Engineer: The target is a helix-turn-helix type 11 domain-containing protein from Enterococcus italicus. Our antibody Fv is modelled against helices and adjoining loops in its N-terminal portion.

Target: MQELTIIEQSVLELIPRGGAVKRSASEIASLVGLERRDIQAVVNRLVKKGVPIVAKRDGRYIERGYYIATTEEERTKGLISLKRQQKDTEERIKLVEHADLKNWENNLKRAVSE

Starting Fv: VH: DVQLQESGPSLVKPSQTLSLTCSVTGDSITSTVWSWIRKFPGNRLEYMGYVFPSGSISYNPSLKSRISITRDTSKNQYYLDLNSVTTEDTATYYCANVFFGYWGQGTLVTVSA VL: DIVLTQSPATLSVTPGNSVSLSCRASQSVGGYLHWYQQKSHESPRLLIKAATKLGSGIPSRFSGSGSGTDFTLSINSVETEDFGMYFCQQIYGNPVTFGGGTKLEIK

Backbone model:
Amino acid sequence: MQELTIIEQSVLELIPRGGAVKRSASEIASLVGLERRDIQAVVNRLVKKGVPIVAKRDGRYIERGYYIATTEEERTKGLISLKRQQKDTEERIKLVEHADLKNWENNLKRAVSE
Amino acid sequence: DVQLQESGPSLVKPSQTLSLTCSVTGDSITSTVWSWIRKFPGNRLEYMGYVFPSGSISYNPSLKSRISITRDTSKNQYYLDLNSVTTEDTATYYCANVFFGYWGQGTLVTVSA
Amino acid sequence: DIVLTQSPATLSVTPGNSVSLSCRASQSVGGYLHWYQQKSHESPRLLIKAATKLGSGIPSRFSGSGSGTDFTLSINSVETEDFGMYFCQQIYGNPVTFGGGTKLEIK
Repeated sequence: MQELTIIEQSVLELIPRGGAVKRSASEIASLVGLERRDIQAVVNRLVKKGVPIVAKRDGRYIERGYYIATTEEERTKGLISLKRQQKDTEERIKLVEHADLKNWENNLKRAVSE
Repeated sequence: DVQLQESGPSLVKPSQTLSLTCSVTGDSITSTVWSWIRKFPGNRLEYMGYVFPSGSISYNPSLKSRISITRDTSKNQYYLDLNSVTTEDTATYYCANVFFGYWGQGTLVTVSA
Repeated sequence: DIVLTQSPATLSVTPGNSVSLSCRASQSVGGYLHWYQQKSHESPRLLIKAATKLGSGIPSRFSGSGSGTDFTLSINSVETEDFGMYFCQQIYGNPVTFGGGTKLEIK
């Protein structure tokens, strides 16, 4: 493990191993006396240091939170939402890149008339 | 409310081991990070080590060869052992949670022949 | 280790006047800095949490500001019970470190 700040080490110790139990950024923040935004920043730094932290961000409130993936299945499952978001972002970029800068407004008016 | 209380001897002879207990009430010692800190004559404060929720320990490198921190979760206590003390280890010893700023009352330990 | 330098070392003030105490870090600690008051024979008392948040039960004449490397504790209209030592503490780096302190004394 790379050298960690005291905040990073404390947050890492509070993130459950495996996907059966998850802990939210707000929950971790309350345990170390920090803000939710601080925990999100720390999690980003831990991921950059190679910690396989994944998050469940959908579903019921109690099911949301961070966990450390311990198997390939957990890693893949924890990344589903993020990969979908990546794909949507790539599609949006392509649409804007290929938009008709000269005629987009006229094309839109024509489509509405039809 | 969270309260911390240090206990142990106030006088230790050189070369002996300084042993202290921190008793925590109002919170579990497994819910967050707890520490030992000492204040030397002249008001210099020094972090000594942390105990993390998992039971993992991090020590100040300057003390690493002679410090031990342990805990007993059933008593909600954690402990400090400092080996091979010298008169330069004379200080007020505090247990503390550094994130919330909770400190015990402190216990003065004098190292003298 | 992250070094915290407090200035001035001693600050003499007449009750009723306002003061500012400085804490400078050798590298950025973000907002992760506490301010404590410590009177003789007492444990440190948390005044300001995370650079700007007033501690529980602390009078509103105390305030904190700053982020990164430069931090300030301000006391508006100093009272006689405010005299004593003031320490900053960073909780970002490993190890946690403390400033050398500022003694606030009556002028």

Analyst: All structures and binding effects here come from computation, not experiment. Numbering is sequential along each chain, and each step is compared with the baseline, the best design so far.

Engineer: We begin with heavy-chain F52→Y and light-chain K49→G. The phenylalanine lies against target I6, Q9, S10 and E13, the lysine against target G33. What happens?

Analyst: Predicted affinity is about the same, so the baseline stays. Tyrosine keeps those contacts except I6, which other antibody residues pick up, and glycine makes no lasting contact. The similar ring probably substitutes adequately.

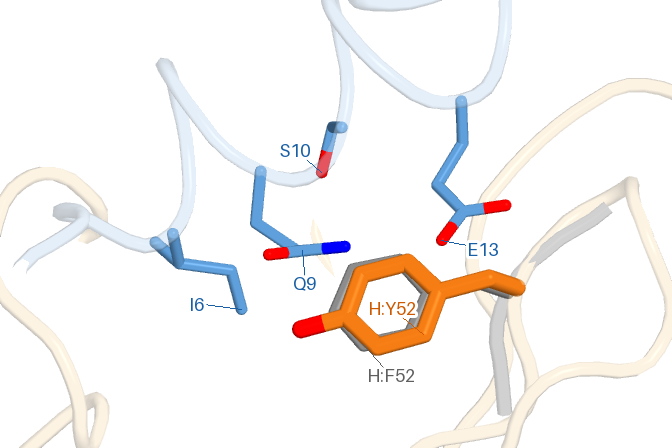
Heavy-chain F52→Y, with the old side chain gray, the new one orange, and target I6, Q9, S10 and E13 blue. Throughout, dashed lines are the polar contacts of just the one model drawn; the discussion ignores those that don't recur across predictions.

Engineer: What about heavy-chain F52→E with light-chain I91→V, whose isoleucine grazes target I6 and I7?

Analyst: Predicted affinity decreases sharply, and no reliable structure emerges. Glutamate may be repelled by target E13, though neither change is isolated.

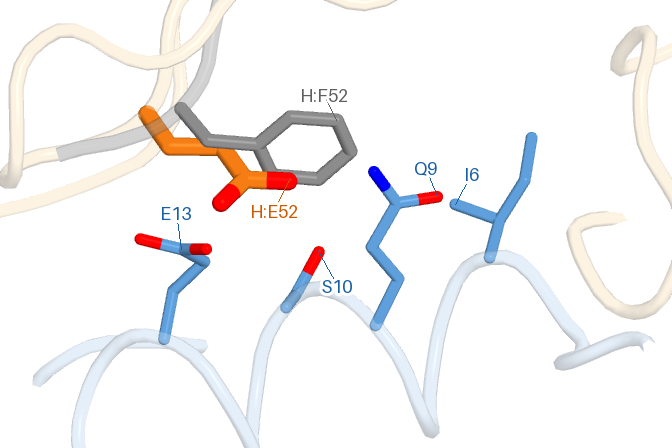
Heavy-chain F52→E beside target I6, Q9, S10 and E13.

Engineer: Next are heavy-chain F100→E and light-chain G93→L. The ring covers target L31, V32 and G33, while the glycine brushes target I6.

Analyst: The pair ranks lower. Glutamate keeps only a backbone hydrogen bond to target G33, leucine reaches target T5, and light-chain Y32 loses target D38. Either the lost packing or the lost D38 bond could matter.

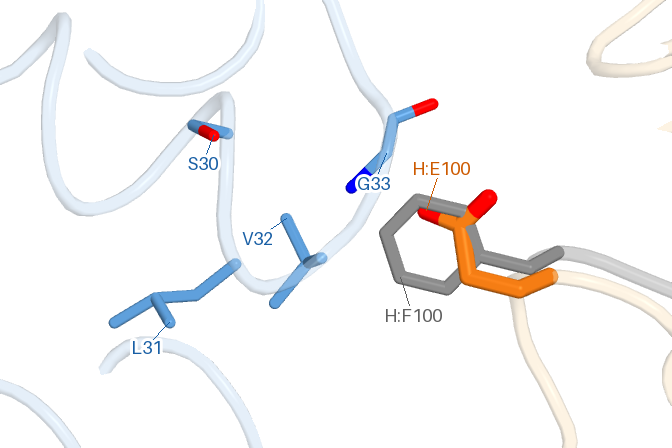
Heavy-chain F100→E beside target S30, L31, V32 and G33.

Engineer: And heavy-chain S56→P with light-chain G93→K? The originals skim target E13 and I6, respectively.

Analyst: That underperforms in silico, with the placement uncertain. Adding proline or removing glycine restricts the backbone, which might distort either loop.

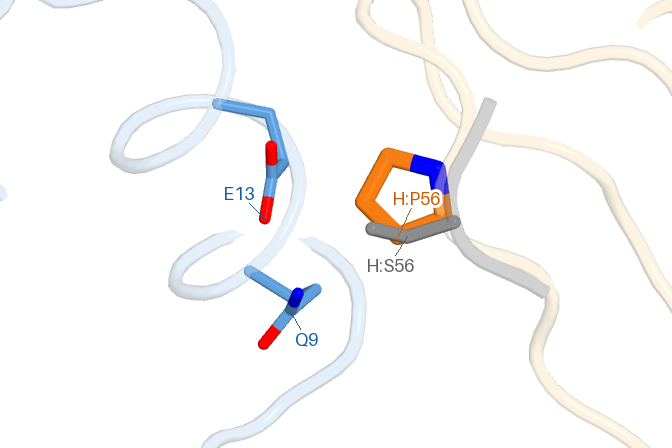
Heavy-chain S56→P beside target Q9 and E13.

Engineer: How does light-chain G93→L fare alone, at that glancing contact with target I6?

Analyst: Predicted affinity is lower. Leucine again meets target T5 while light-chain Y32 loses target D38, and heavy-chain F52 loses target I6. Bulk here seems to displace contacts elsewhere.

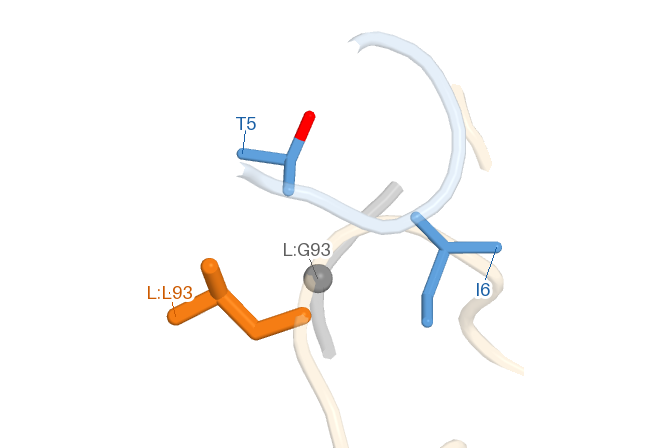
Light-chain G93→L beside target T5 and I6.

Engineer: Now heavy-chain S54→D and light-chain Y92→N. The serine hydrogen-bonds to target E13; the tyrosine rests on target T5 and bonds backbone to backbone with I6.

Analyst: This is predicted to destabilize the complex. The new contacts are unresolved, but charge repulsion from target E13 and loss of the ring are both plausible causes.

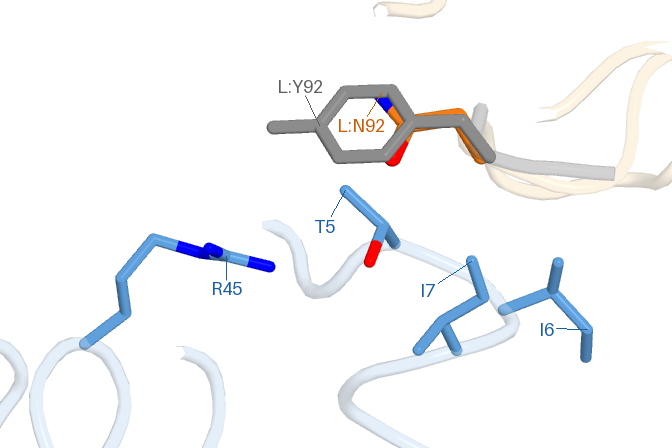
Light-chain Y92→N beside target T5, I6, I7 and R45.

Engineer: What of heavy-chain P53→Y and F99→P? The proline touches target L14, the phenylalanine target I7, S10 and V32.

Analyst: The design ranks far lower and cannot be placed reliably. Tyrosine may crowd the helix, while the new proline may bend CDR-H3.

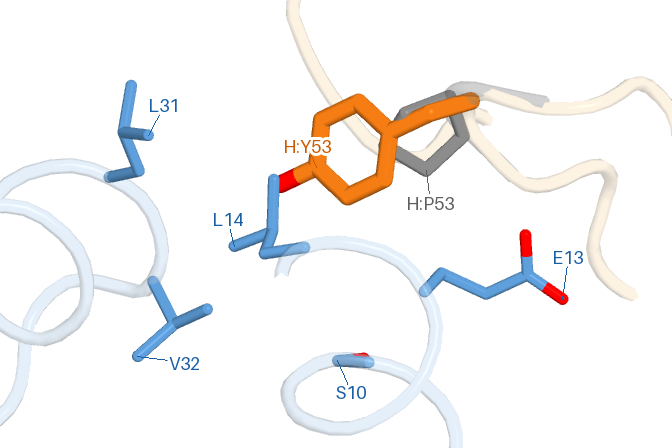
Heavy-chain P53→Y beside target S10, E13, L14, L31 and V32.

Engineer: Consider heavy-chain Y50→R and S56→N. The tyrosine sits against target I6, and the serine only just reaches target E13.

Analyst: Predicted affinity is much lower, with no dependable geometry. Charged arginine is probably a poor partner for that isoleucine, though the asparagine could contribute.

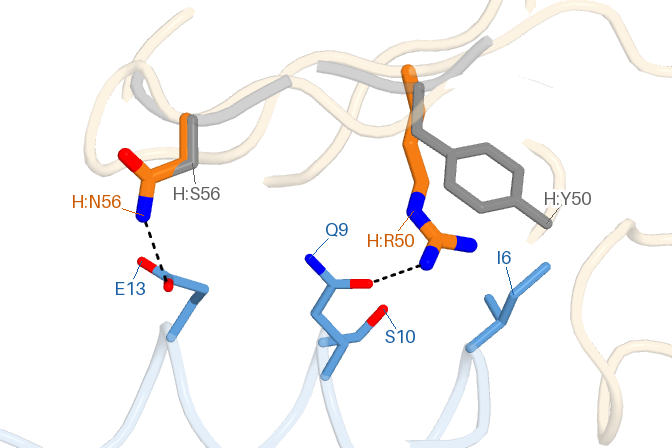
Heavy-chain Y50→R and S56→N beside target I6, Q9, S10 and E13.

Engineer: Heavy-chain T32 hydrogen-bonds to the backbone of target L31. What does T32→G do?

Analyst: It ranks about level, leaving the baseline in place. Glycine bonds to L31 through its own backbone, suggesting that the side chain is dispensable here.

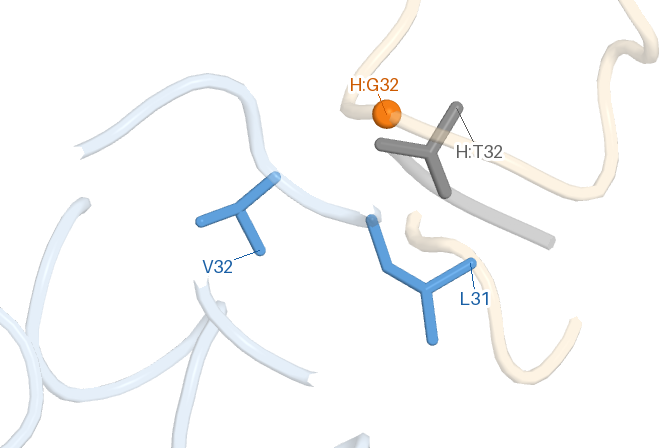
Heavy-chain T32→G beside target L31 and V32.

Engineer: And heavy-chain F52→N alone, replacing the ring across target I6, Q9, S10 and E13?

Analyst: Predicted affinity decreases greatly, and no trustworthy arrangement appears. A small amide probably cannot replace a broad ring spanning successive helical turns.

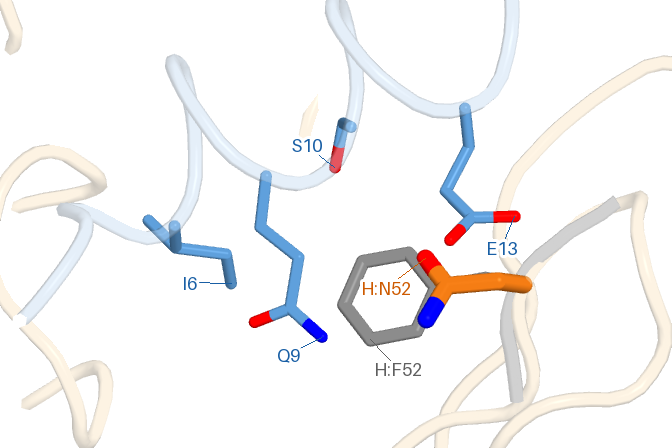
Heavy-chain F52→N beside target I6, Q9, S10 and E13.

Engineer: Next come heavy-chain S54→G and I57→V. The serine bonds to target E13, while the isoleucine has no persistent target contact.

Analyst: Predicted affinity increases, and both changes enter the baseline. Target E13 now hydrogen-bonds to the glycine backbone and heavy-chain S56, and touches heavy-chain P53. Glycine may let the loop settle around the carboxylate. Valine stays off the target, but an indirect contribution is possible.

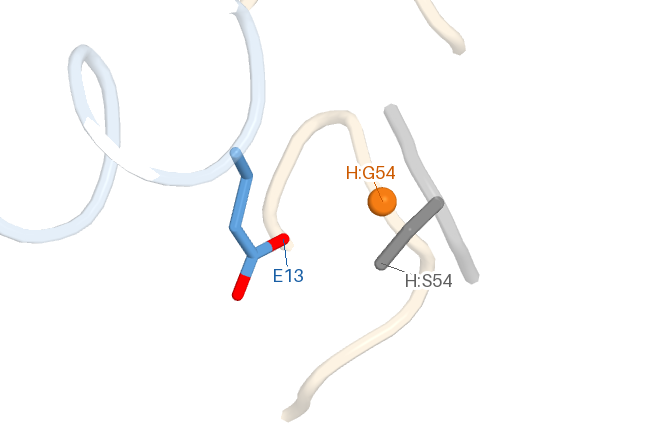
Heavy-chain S54→G beside target E13.

Engineer: What about heavy-chain P53→H and G54→N? The proline contacts target E13 and L14, and the glycine makes that backbone bond.

Analyst: They underperform heavily in silico. Both new residues hydrogen-bond to target E13, but heavy-chain S56 stops doing so. The contacts hardly explain so large a drop; loop strain might.

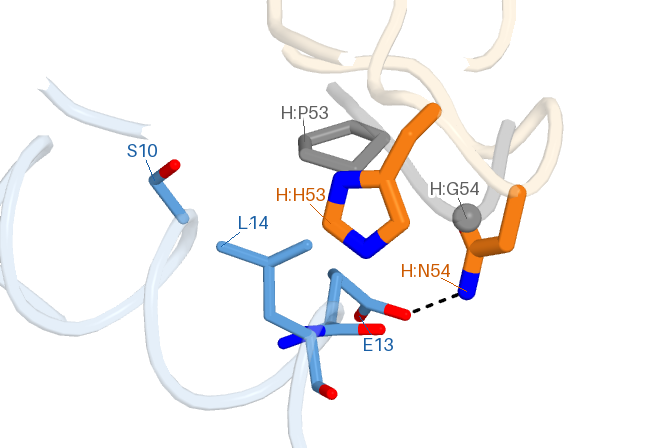
Heavy-chain P53→H and G54→N beside target S10, E13 and L14.

Engineer: Then heavy-chain F52→Q and F100→M? In this baseline, the first ring meets target I6, Q9 and E13, the second target L31, V32 and G33.

Analyst: This step ranks lower. Glutamine gains a hydrogen bond to target S10 but loses I6, and methionine retains only target G33. The added bond apparently cannot offset the reduced nonpolar contact.

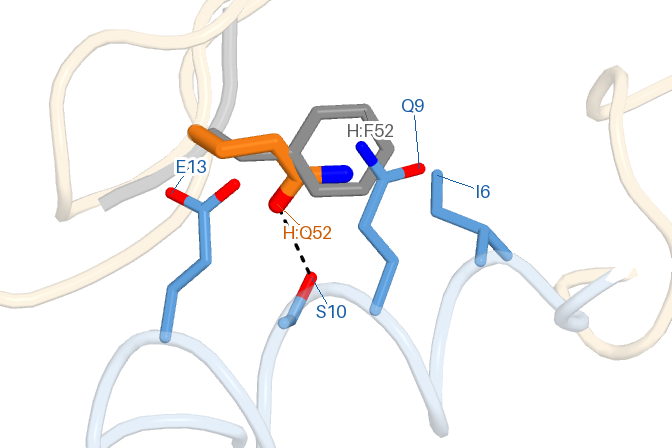
Heavy-chain F52→Q beside target I6, Q9, S10 and E13.

Engineer: How about heavy-chain F100→K alone, over that same stretch, target L31 to G33?

Analyst: It is predicted to stabilize the complex and joins the baseline. Lysine hydrogen-bonds to the backbone of target L31 and still touches G33, while heavy-chain S31 and T32 gain contacts with target L31 and V32, respectively. A helix ends here, and its exposed carbonyls probably suit a positive hydrogen-bond donor, which neither glutamate nor methionine supplies.

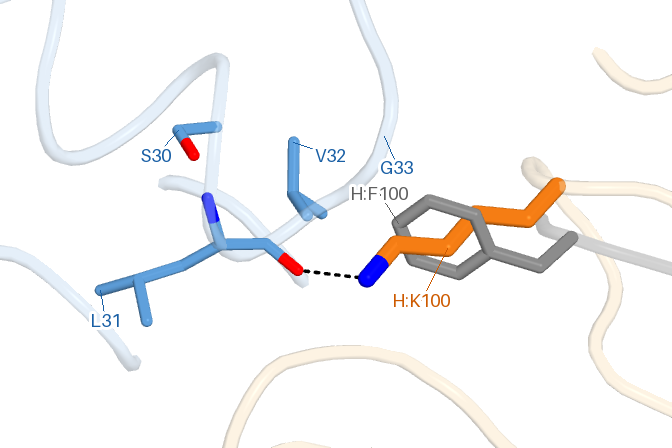
Heavy-chain F100→K beside target S30, L31, V32 and G33.

Engineer: Now heavy-chain S31→N and F99→L. The serine bonds to the backbone of target L31 and V32; the ring touches target I6, I7, S10, V32, G33 and L34.

Analyst: Predicted affinity is higher, so both carry forward. Asparagine rests against target L31, and leucine against only target I7. Heavy-chain T32 loses target V32, but heavy-chain K100 and light-chain N94 gain bonds to the target backbone at S30 and L4, respectively. The interface may reseat more favorably, though neither change can take sole credit.

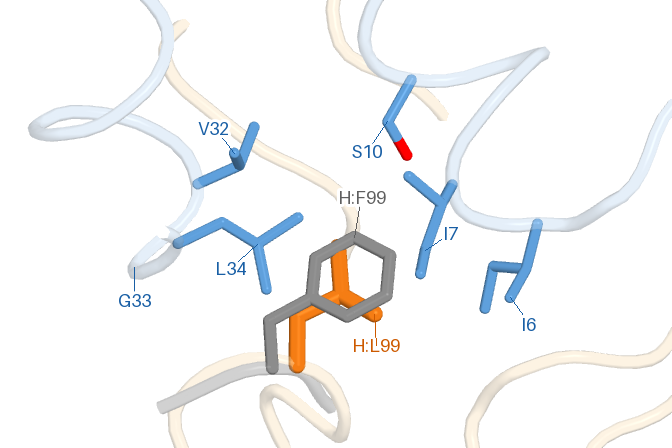
Heavy-chain F99→L beside target I6, I7, S10, V32, G33 and L34.

Engineer: What follows from heavy-chain F52→L with light-chain Y32→I? The phenylalanine spans target I6, Q9, S10 and E13; the tyrosine contacts target I7 and L34 and hydrogen-bonds to D38.

Analyst: Predicted affinity decreases steeply. Leucine loses target I6, and isoleucine keeps only target I7. Despite new hydrogen bonds elsewhere, these aliphatic side chains seem to lack the rings' reach.

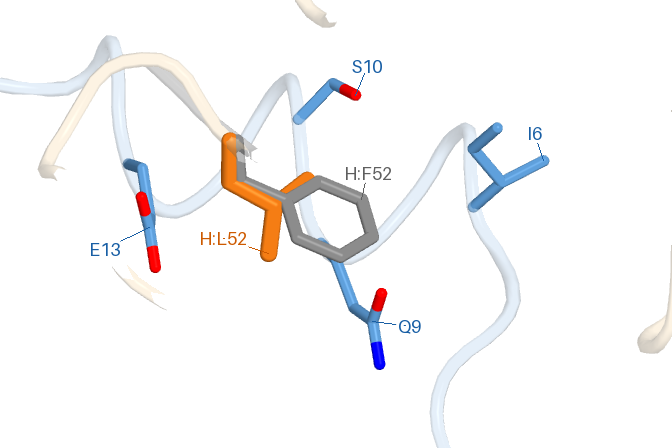
Heavy-chain F52→L beside target I6, Q9, S10 and E13.

Engineer: And heavy-chain F52→W, on that same helix face, with heavy-chain L99→R, where leucine touches target I7?

Analyst: That ranks far lower, without a credible docked structure. Tryptophan may be too large, or arginine may bury a charge against nonpolar surface.

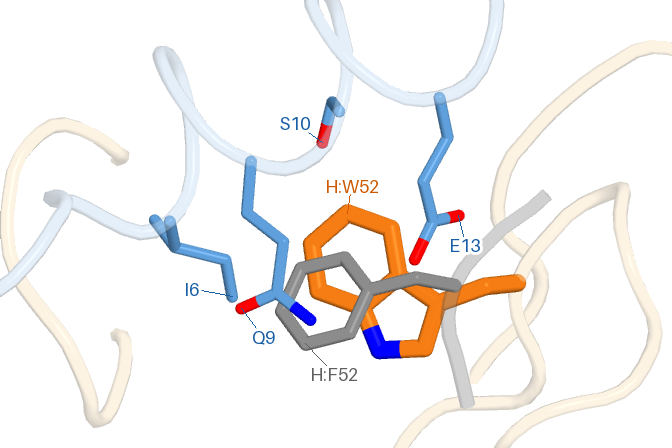
Heavy-chain F52→W beside target I6, Q9, S10 and E13.

Engineer: What about heavy-chain L99→N and light-chain K53→N? The leucine meets target I7, and the lysine forms a salt bridge with target E35.

Analyst: They are predicted to destabilize the complex severely. Heavy-chain N99 touches target V32 instead of I7, the salt bridge disappears, and light-chain N94 loses its bond to target L4. Both hydrophobic and electrostatic losses probably count.

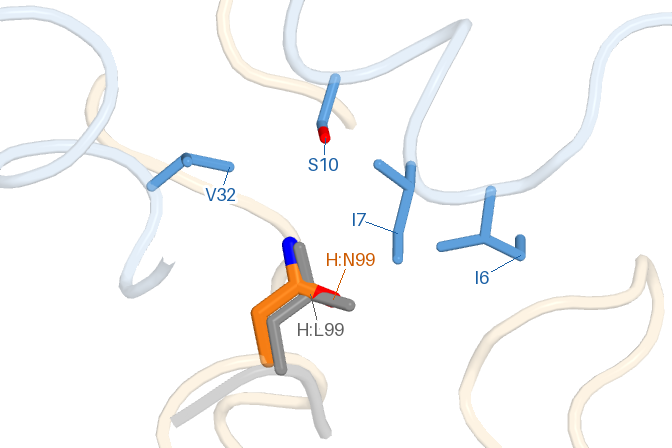
Heavy-chain L99→N beside target I6, I7, S10 and V32.

Engineer: Which design is best overall?

Analyst: The one carrying heavy-chain S31→N, S54→G, I57→V, F99→L and F100→K. It far outperforms the start in silico, with a confidently predicted interface.

Its sequence: VH: DVQLQESGPSLVKPSQTLSLTCSVTGDSITNTVWSWIRKFPGNRLEYMGYVFPGGSVSYNPSLKSRISITRDTSKNQYYLDLNSVTTEDTATYYCANVLKGYWGQGTLVTVSA VL: DIVLTQSPATLSVTPGNSVSLSCRASQSVGGYLHWYQQKSHESPRLLIKAATKLGSGIPSRFSGSGSGTDFTLSINSVETEDFGMYFCQQIYGNPVTFGGGTKLEIK

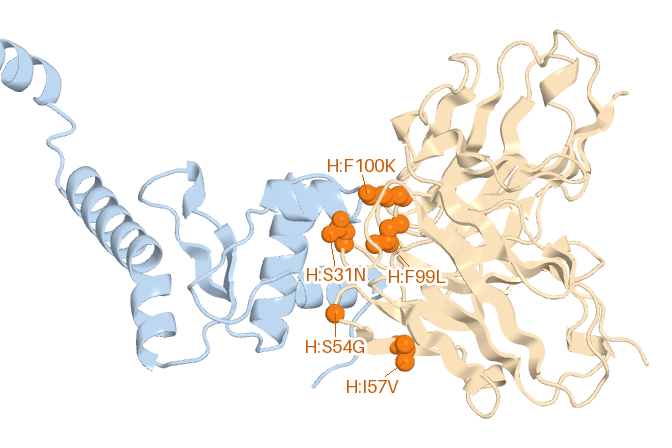
The whole final complex, with the target pale blue, the antibody pale orange, and side chains differing from the start as orange spheres.

Engineer: What does this target want from a binder?

Analyst: The predictions favor nonpolar cover for target I6 and I7, supplied by heavy-chain Y50, F52 and L99, with tyrosine apparently tolerated at 52. Around target E13, they favor the compact heavy-chain loop of P53, G54 and S56. The helix end at target S30 and L31 suits a positive donor, heavy-chain K100. Light-chain Y32 and K53 supply a hydrogen bond to target D38 and a salt bridge to target E35.

They disfavor small polar replacements for heavy-chain F52 and bulk at light-chain G93. Less certainly, since these changes come in pairs, they argue against acidic residues near target E13, larger side chains at heavy-chain 53 and 54, and polar residues or proline at heavy-chain 99.